# Substitutions in a nanobody directed at an RrF2 family regulator

The starting design was a 117-residue nanobody (VHH) that had no reliably predicted placement on its target, an RrF2 family transcriptional regulator from Frisingicoccus sp. All structures and binding changes described here were computed from modelled interfaces, not measured.

Target sequence: MLITKEIDYSLRMLSALASGEQMTMGDICSHEWVPQQFGYKILKKLAKAGMVDITRGNGGGCRICCDLGQVTLYELVQAMGSETRISACMEAGYKCSRRQQNHNCCVIHNNLTDIQRVLEDELKKHTLGGLIGI

Starting nanobody: QVQLAESGGGLVQPGGSLRLSCSASGGVFFLFPVGWYRQAPGKQRELVASIEPFDSDKTNYADSVKGRFTISRDNVEKRVYLEMNNLKPEDTAVYYCNAERYGEQYWGQGTQVTVSS

Backbone model:
């Protein structure tokens, strides 16, 4: 699924953080109806991607540290490690017997490549801020 | 609009060390491949080091700098660094930070590194 539960929950969590105020993970998850097991995992990925900053310890929490008006849905999908490829033959290193037998000529592969490009281009058109309504 | 700014260049003696820094505005550039390039007078611009985005510590180095230079990324400070140790006169060049977003290339203005006794 292209828009996974992780992507949906990450958008909700970013929406909660959009004001720039520091929040605990528990408060974010409670506010946005995100299961805590997902919340922790998503927060780590967002922090690794540089979208949020995490302060540990008593009195710590999470804070937005990117411009939601500039970060795209495509970039969020990449940060979450979600699959965007519509077919296995889009993967680097995929060995297709049909293409190998036809000197790397495959109309199906070529057409799916075009569809893949349109999908990726559409994801790049939408900022997280736009999706969240800010 | 990704905008890159380099700093940390200067004059140093052979065997010395410098640390270059690249900062970016207008995006989440640590989601992109980032590289350091250099161009000596009369030479073509060449890749020095690169670092892959967010989910990897994968780095790449030109053979001429392996073991002496280290590229790193700091997501808290929103910076990419090039630590240059055991500098040699042949390392003298203008060093450029580069990022690629959606096929578009972004370059800083460059910072001069001069290795001379």
């Amino acid at each position: 699924m292209l828009i996974t539960k992780e992507i949906d929950y990450s958008l909700r969590m970013l929406s909660a953080l959009a004001s720039g105020e520091q929040m605990t993970m528990g408060d974010i998850c409670s506010h946005e109806w995100v299961p805590q097991q997902f919340g922790y995992k998503i927060l780590k990925k967002l922090a690794k991607a540089g979208m949020v900053d995490i302060t540990r310890g008593n009195g710590g929490g999470c804070r937005i540290c990117c411009d939601l008006g500039q970060v795209t849905l495509y970039e969020l999908v990449q940060a979450m490690g979600s699959e965007t490829r519509i077919s296995a033959c889009m993967e680097a290193g995929y060995k297709c017997s049909r293409r190998q037998q036809n000197h790397n000529c495959c109309v199906i592969h070529n057409n799916l490549t075009d569809i893949q490009r349109v999908l990726e281009d559409e994801l790049k058109k939408h900022t997280l801020g736009g999706l969240i309504g800010i | 609009q990704v905008q890159l700014a380099e700093s940390g260049g200067g004059l140093v003696q052979p065997g010395g060390s410098l640390r270059l820094s690249c900062s970016a505005s207008g995006g989440v550039f640590f989601l992109f491949p980032v590289g350091w390039y250099r161009q000596a007078p009369g030479k073509q611009r060449e890749l020095v080091a690169s670092i892959e985005p967010f989910d990897s510590d994968k780095t790449n180095y030109a053979d001429s700098v392996k073991g002496r230079f280290t590229i790193s990324r700091d997501n808290v400070e929103k910076r990419v660094y090039l630590e240059m140790n055991n500098l040699k006169p042949e390392d003298t060049a203008v060093y450029y930070c580069n990022a690629e977003r959606y096929g578009e290339q972004y370059w800083g203005q460059g910072t001069q590194v001069t290795v001379s006794s």

Residues are numbered sequentially along each chain, without an antibody numbering scheme. Every substitution was made in the nanobody, and each step was built on and compared with the best design so far, called the reference.

## 1. G26→N/R101→K

Against the target, G26→N/R101→K made for a worse predicted binder. The pair replaced a flexible CDR1 glycine and shortened a basic CDR3 side chain. Neither design docked convincingly, so contacts offered no explanation.

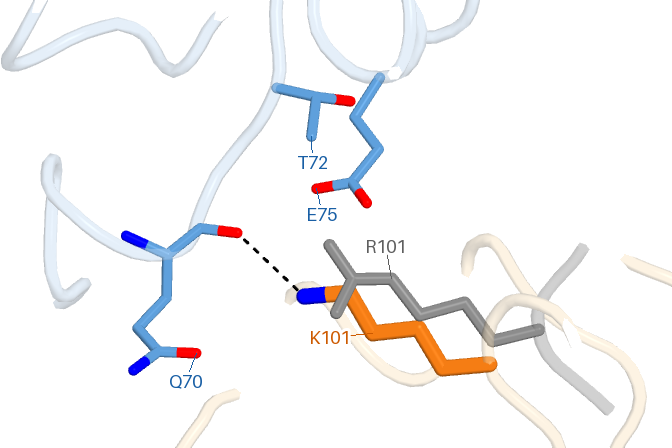
R101→K near target Q70, T72 and E75, with old side chains gray, new ones orange and target residues blue, as in all close-ups. In every panel, a dashed line is a polar contact in that particular model; some don't hold up in repeat predictions, and the text doesn't count them.

## 2. S56→D/R101→N

With S56→D/R101→N included, the binder was expected to underperform the reference. CDR2 gained a negative charge and CDR3 lost a positive one, while the placement stayed uncertain.

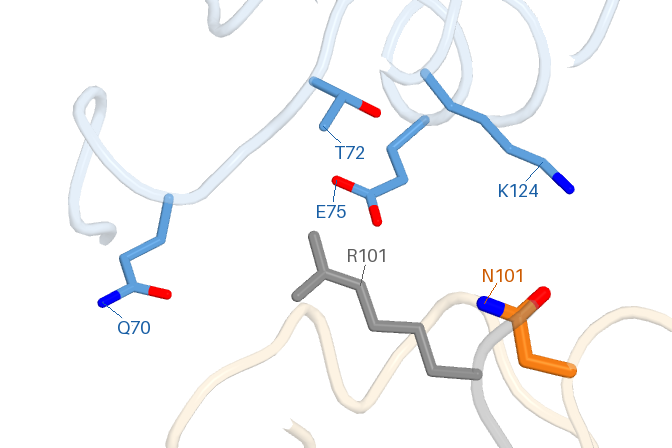
R101→N with target Q70, T72, E75 and K124.

## 3. F30→Y/Y102→E

The F30→Y/Y102→E form was predicted to grip the target less tightly. It added a hydroxyl in CDR1 and exchanged a CDR3 ring for a carboxylate, again without a dependable pose.

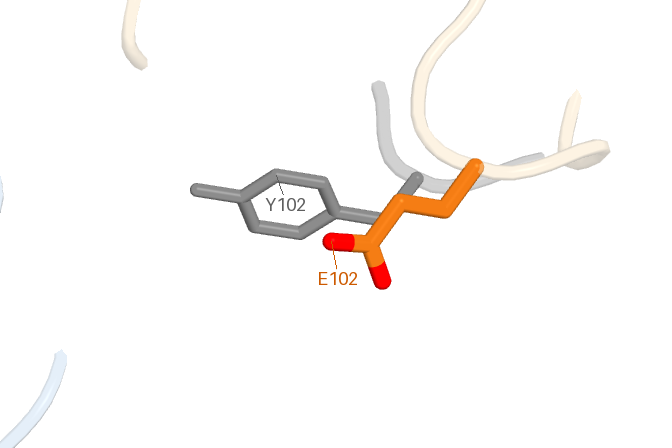
Y102→E, with the old binder laid onto the new pose and no target residue close enough to draw.

## 4. Y102→V

Where Y102→V was made, predicted affinity slipped. This single substitution suggested that the tyrosine offered something a small branched side chain could not, although no contacts could be assigned.

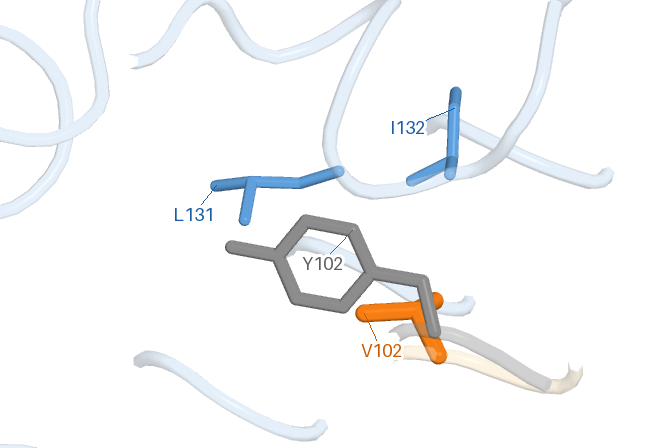
Y102→V near target L131 and I132, with the old binder laid onto the new pose.

## 5. D55→W/R101→Y

Engineered into the reference, D55→W/R101→Y loosened modelled binding. Replacing charged residues in CDR2 and CDR3 with aromatics produced no settled interface, and the starting design remained the reference.

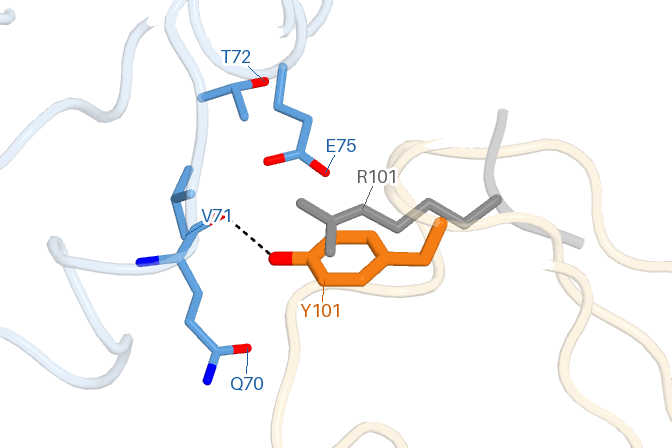
R101→Y with target Q70, V71, T72 and E75.

## 6. L31→V/P53→A

The pair L31→V/P53→A improved predicted binding and became the reference. A credible pose emerged, with the shorter V31 of CDR1 resting against target E75. In CDR2, A53 made no persistent contact, although removing proline may have relaxed the loop. The two contributions could not be separated.

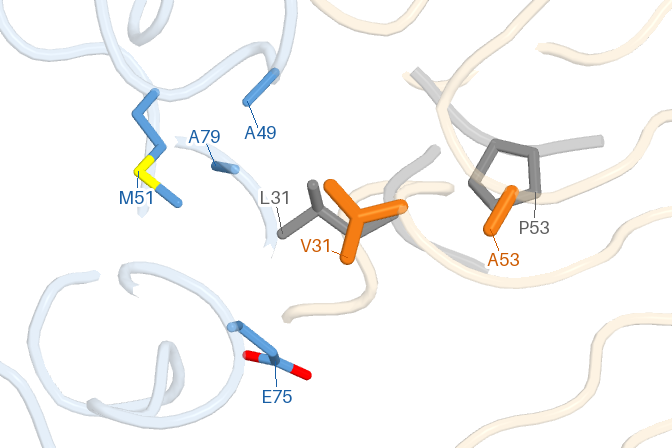
L31→V/P53→A with target A49, M51, E75 and A79.

## 7. P33→T/V34→T

Against the target, P33→T/V34→T made for a better predicted binder and was carried forward. Neither CDR1 position touched the target consistently, before or after, but contacts changed elsewhere. Binder F30 gained packing against target G50 and C66, and binder D55 formed a salt bridge with target K48.

Meanwhile, framework residues N75 and K78 lost hydrogen bonds to the backbone of target K48 and C65, respectively, and binder V76 left target D53. The threonines therefore probably acted indirectly, perhaps by changing how the loops were presented.

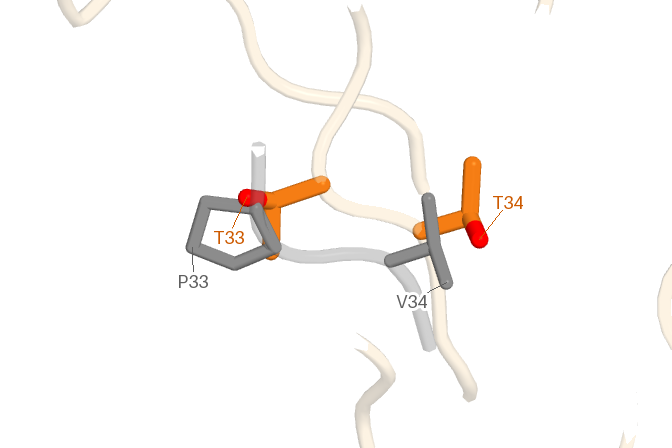
P33→T/V34→T, with no target residue close enough to draw.

## 8. V31→L/T34→V

With V31→L/T34→V included, the binder was expected to fall far short of the reference. Both positions reverted to their starting residues, and the pose became unreliable. V31 had nestled against target V71 and E75, whereas T34 had no steady partner. Either a poorer fit at 31 or altered loop support at 34 could have been responsible.

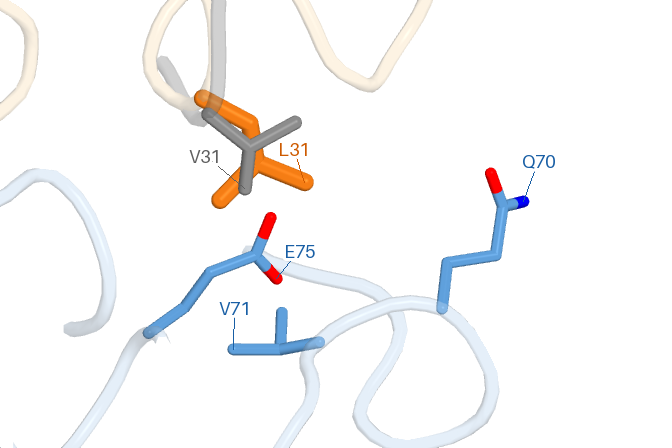
V31→L with target Q70, V71 and E75.

## 9. R101→L/Y102→L

The R101→L/Y102→L form was predicted to grip much less tightly. Binder R101 had formed a salt bridge with target E75 and a hydrogen bond to the Q70 backbone. Binder Y102 had hydrogen-bonded to target T72 and E75 while lying against Y74, E75 and K124. Leucine side chains can supply none of those polar bonds, which may explain why no clear pose survived.

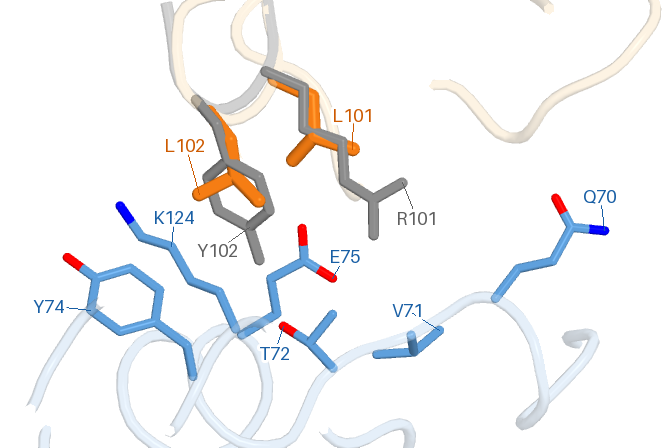
R101→L/Y102→L laid onto the earlier pose, with target Q70, V71, T72, Y74, E75 and K124.

## 10. V28→I/V31→W

Where V28→I/V31→W was made, computed affinity fell. Binder V28 had touched target Q70 and V71, but I28 held no steady contact. W31 kept target V71 and E75 and also reached M51.

The pose shifted: binder F30 lost target G50, M51 and C66, binder F29 took over G50 and C66, and binder F54 met target Y74. The extra CDR1 bulk may have displaced F30, at a cost the new contacts did not repay.

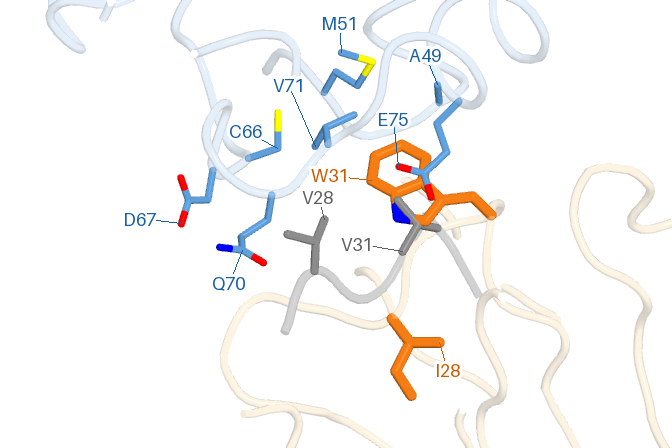
V28→I/V31→W with target A49, M51, C66, D67, Q70, V71 and E75.

## 11. R101→N/Y102→D

Engineered into the reference, R101→N/Y102→D greatly loosened predicted binding and left the placement unresolved. Both replacements were polar but short. Asparagine lacked the charge to pair with target E75, while aspartate removed the ring and brought a like charge toward that glutamate. Polarity alone thus appeared insufficient.

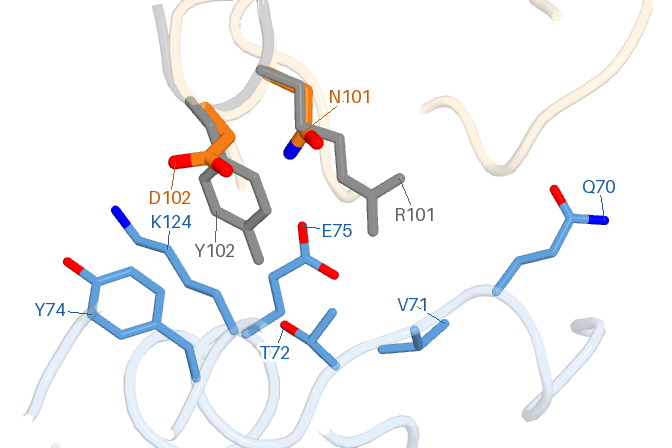
R101→N/Y102→D laid onto the earlier pose, with target Q70, V71, T72, Y74, E75 and K124.

## 12. V28→Q

The substitution V28→Q worsened predicted binding. Glutamine gave up the valine's packing against target Q70 and V71, instead touching D67 and hydrogen-bonding to its backbone. Binder F30 also lost target A49. The new bond apparently did not compensate for the lost packing.

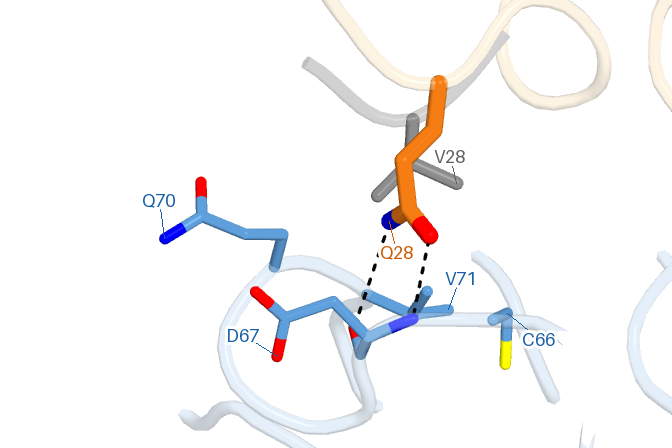
V28→Q with target C66, D67, Q70 and V71.

## 13. F54→N/Y102→F

Against the target, F54→N/Y102→F made for a far worse predicted binder. In CDR2, F54 had covered target A49, E75, Q78 and A79, whereas N54 only grazed E75 and Q78. The neighbouring D55 lost its salt bridge to target K48. F102 retained the tyrosine's packing but, lacking a hydroxyl, lost the hydrogen bonds to target T72 and E75. Losses in either loop could have driven the decline.

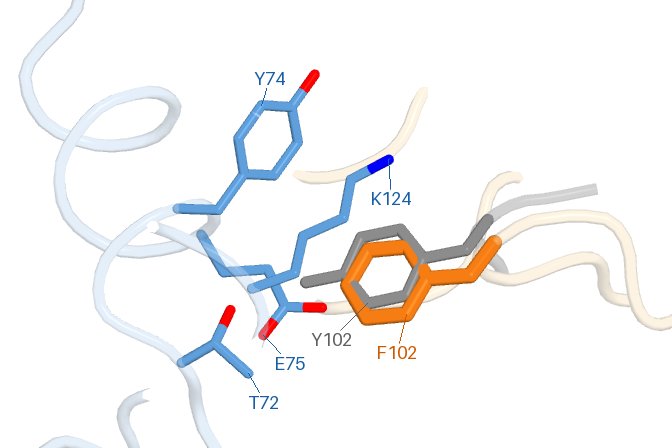
Y102→F with target T72, Y74, E75 and K124.

## 14. F30→Y/F54→A

With F30→Y/F54→A included, the binder was expected to trail the reference by a wide margin, and it no longer docked convincingly. Binder F30 had occupied a largely nonpolar patch formed by target A49, G50, M51, C66 and V71. A hydroxyl may have been awkward there, while alanine removed most of the contact surface at 54.

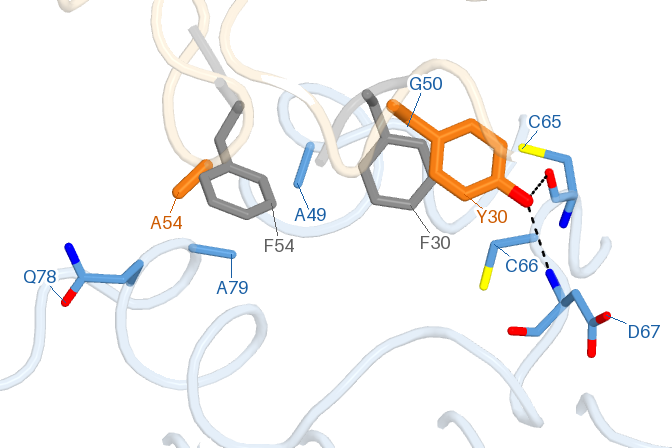
F30→Y/F54→A with target A49, G50, C65, C66, D67, Q78 and A79.

## 15. F30→V/F54→K

The F30→V/F54→K form was predicted to grip far less tightly and also lacked a trustworthy pose. Valine was probably too small to span the patch under F30, and lysine put a charge where a ring had met target A49 and A79. Neither effect was isolated.

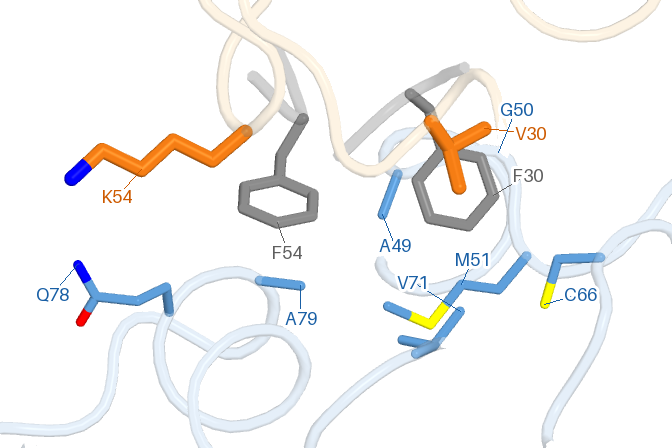
F30→V/F54→K with target A49, G50, M51, C66, V71, Q78 and A79.

## 16. F54→L

Where F54→L was made, predicted affinity climbed, giving a new reference. Leucine kept target A49 and E75 but relinquished Q78 and A79, and binder Y102 gained packing against target T72. An aromatic ring was therefore unnecessary at 54. A somewhat smaller hydrophobic side chain may have let CDR3 seat more closely.

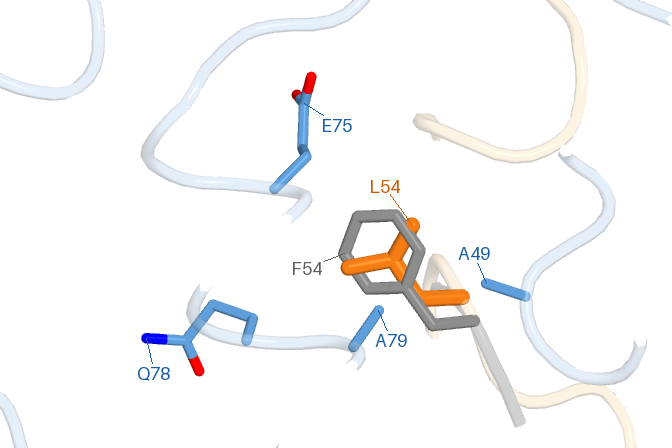
F54→L with target A49, E75, Q78 and A79.

## 17. Y102→E

Engineered into the reference, Y102→E sharply loosened modelled binding, and the pose became uncertain. The tyrosine had hydrogen-bonded to target T72 and E75 and lain against both, as well as Y74 and K124. Glutamate removed the ring and probably repelled E75, a penalty that the nearby K124 apparently could not offset.

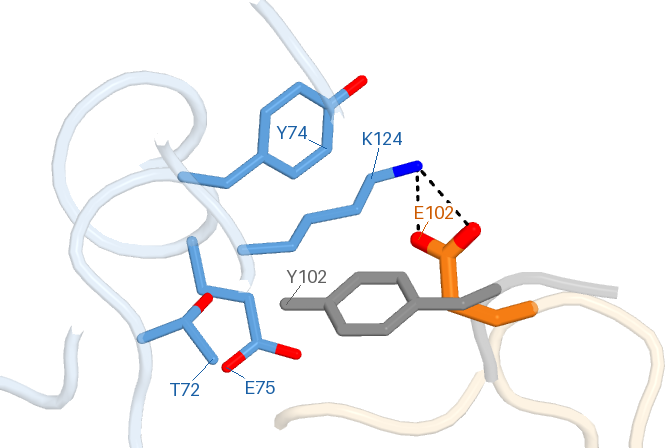
Y102→E with target T72, Y74, E75 and K124.

## 18. L54→P/D55→T

The pair L54→P/D55→T markedly worsened predicted binding. P54 left target A49 and lay against E75, Q78 and A79, while T55 touched A79 in place of the salt bridge to K48. Binder Y102 lost packing against target Y74 and E75. Framework N75 regained its bond to the target K48 backbone and touched A49. The lost charge pair and proline's backbone constraint were both plausible causes.

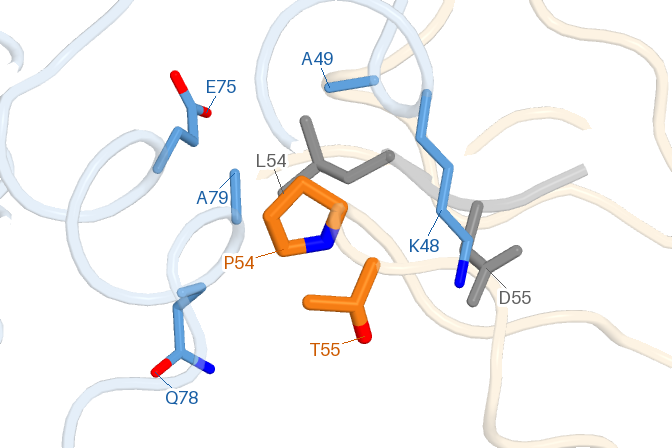
L54→P/D55→T with target K48, A49, E75, Q78 and A79.

## The final design and what the target favors

The best design came from step 16 and carried L31→V/P33→T/V34→T/P53→A/F54→L. It was predicted to bind far better than the start, with moderate confidence in its interface.

Final nanobody: QVQLAESGGGLVQPGGSLRLSCSASGGVFFVFTTGWYRQAPGKQRELVASIEALDSDKTNYADSVKGRFTISRDNVEKRVYLEMNNLKPEDTAVYYCNAERYGEQYWGQGTQVTVSS

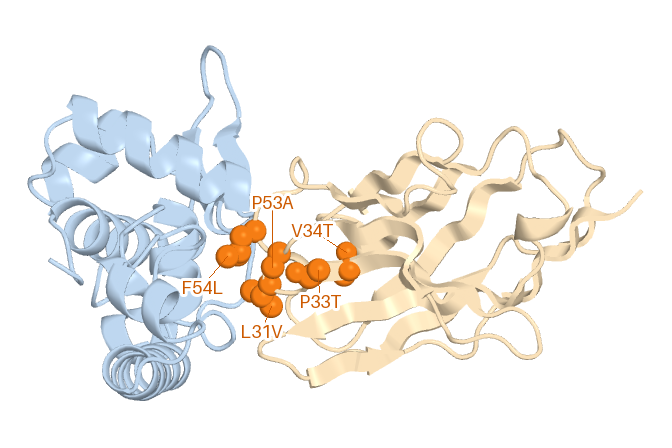
The final complex, with the target pale blue, the binder pale orange and side chains that differ from the start as orange spheres.

The predictions favored an interface centred on target E75, which all three loops contacted. In CDR3, they favored a long cation, R101, to pair with E75 and bond to the Q70 backbone, and a hydroxyl-bearing aromatic, Y102, to bond to T72 and E75 while lying against Y74 and K124.

In CDR1, the preferred arrangement placed F30 across the target patch of A49, G50, M51, C66 and V71, flanked by compact valines at 28 and 31. In CDR2, it combined a medium-sized hydrophobe, L54, against target A49 and E75 with an acidic D55 facing K48. T33, T34 and A53 accompanied predicted gains without steady contacts of their own.

The predictions disfavored glutamine at 28 and an acid at 102. With less certainty, because these substitutions came in pairs, they also argued against extra bulk at 31, replacing F30, removing the charges at 55 or 101, dropping the hydroxyl at 102, and placing a tiny, polar, charged or proline residue at 54.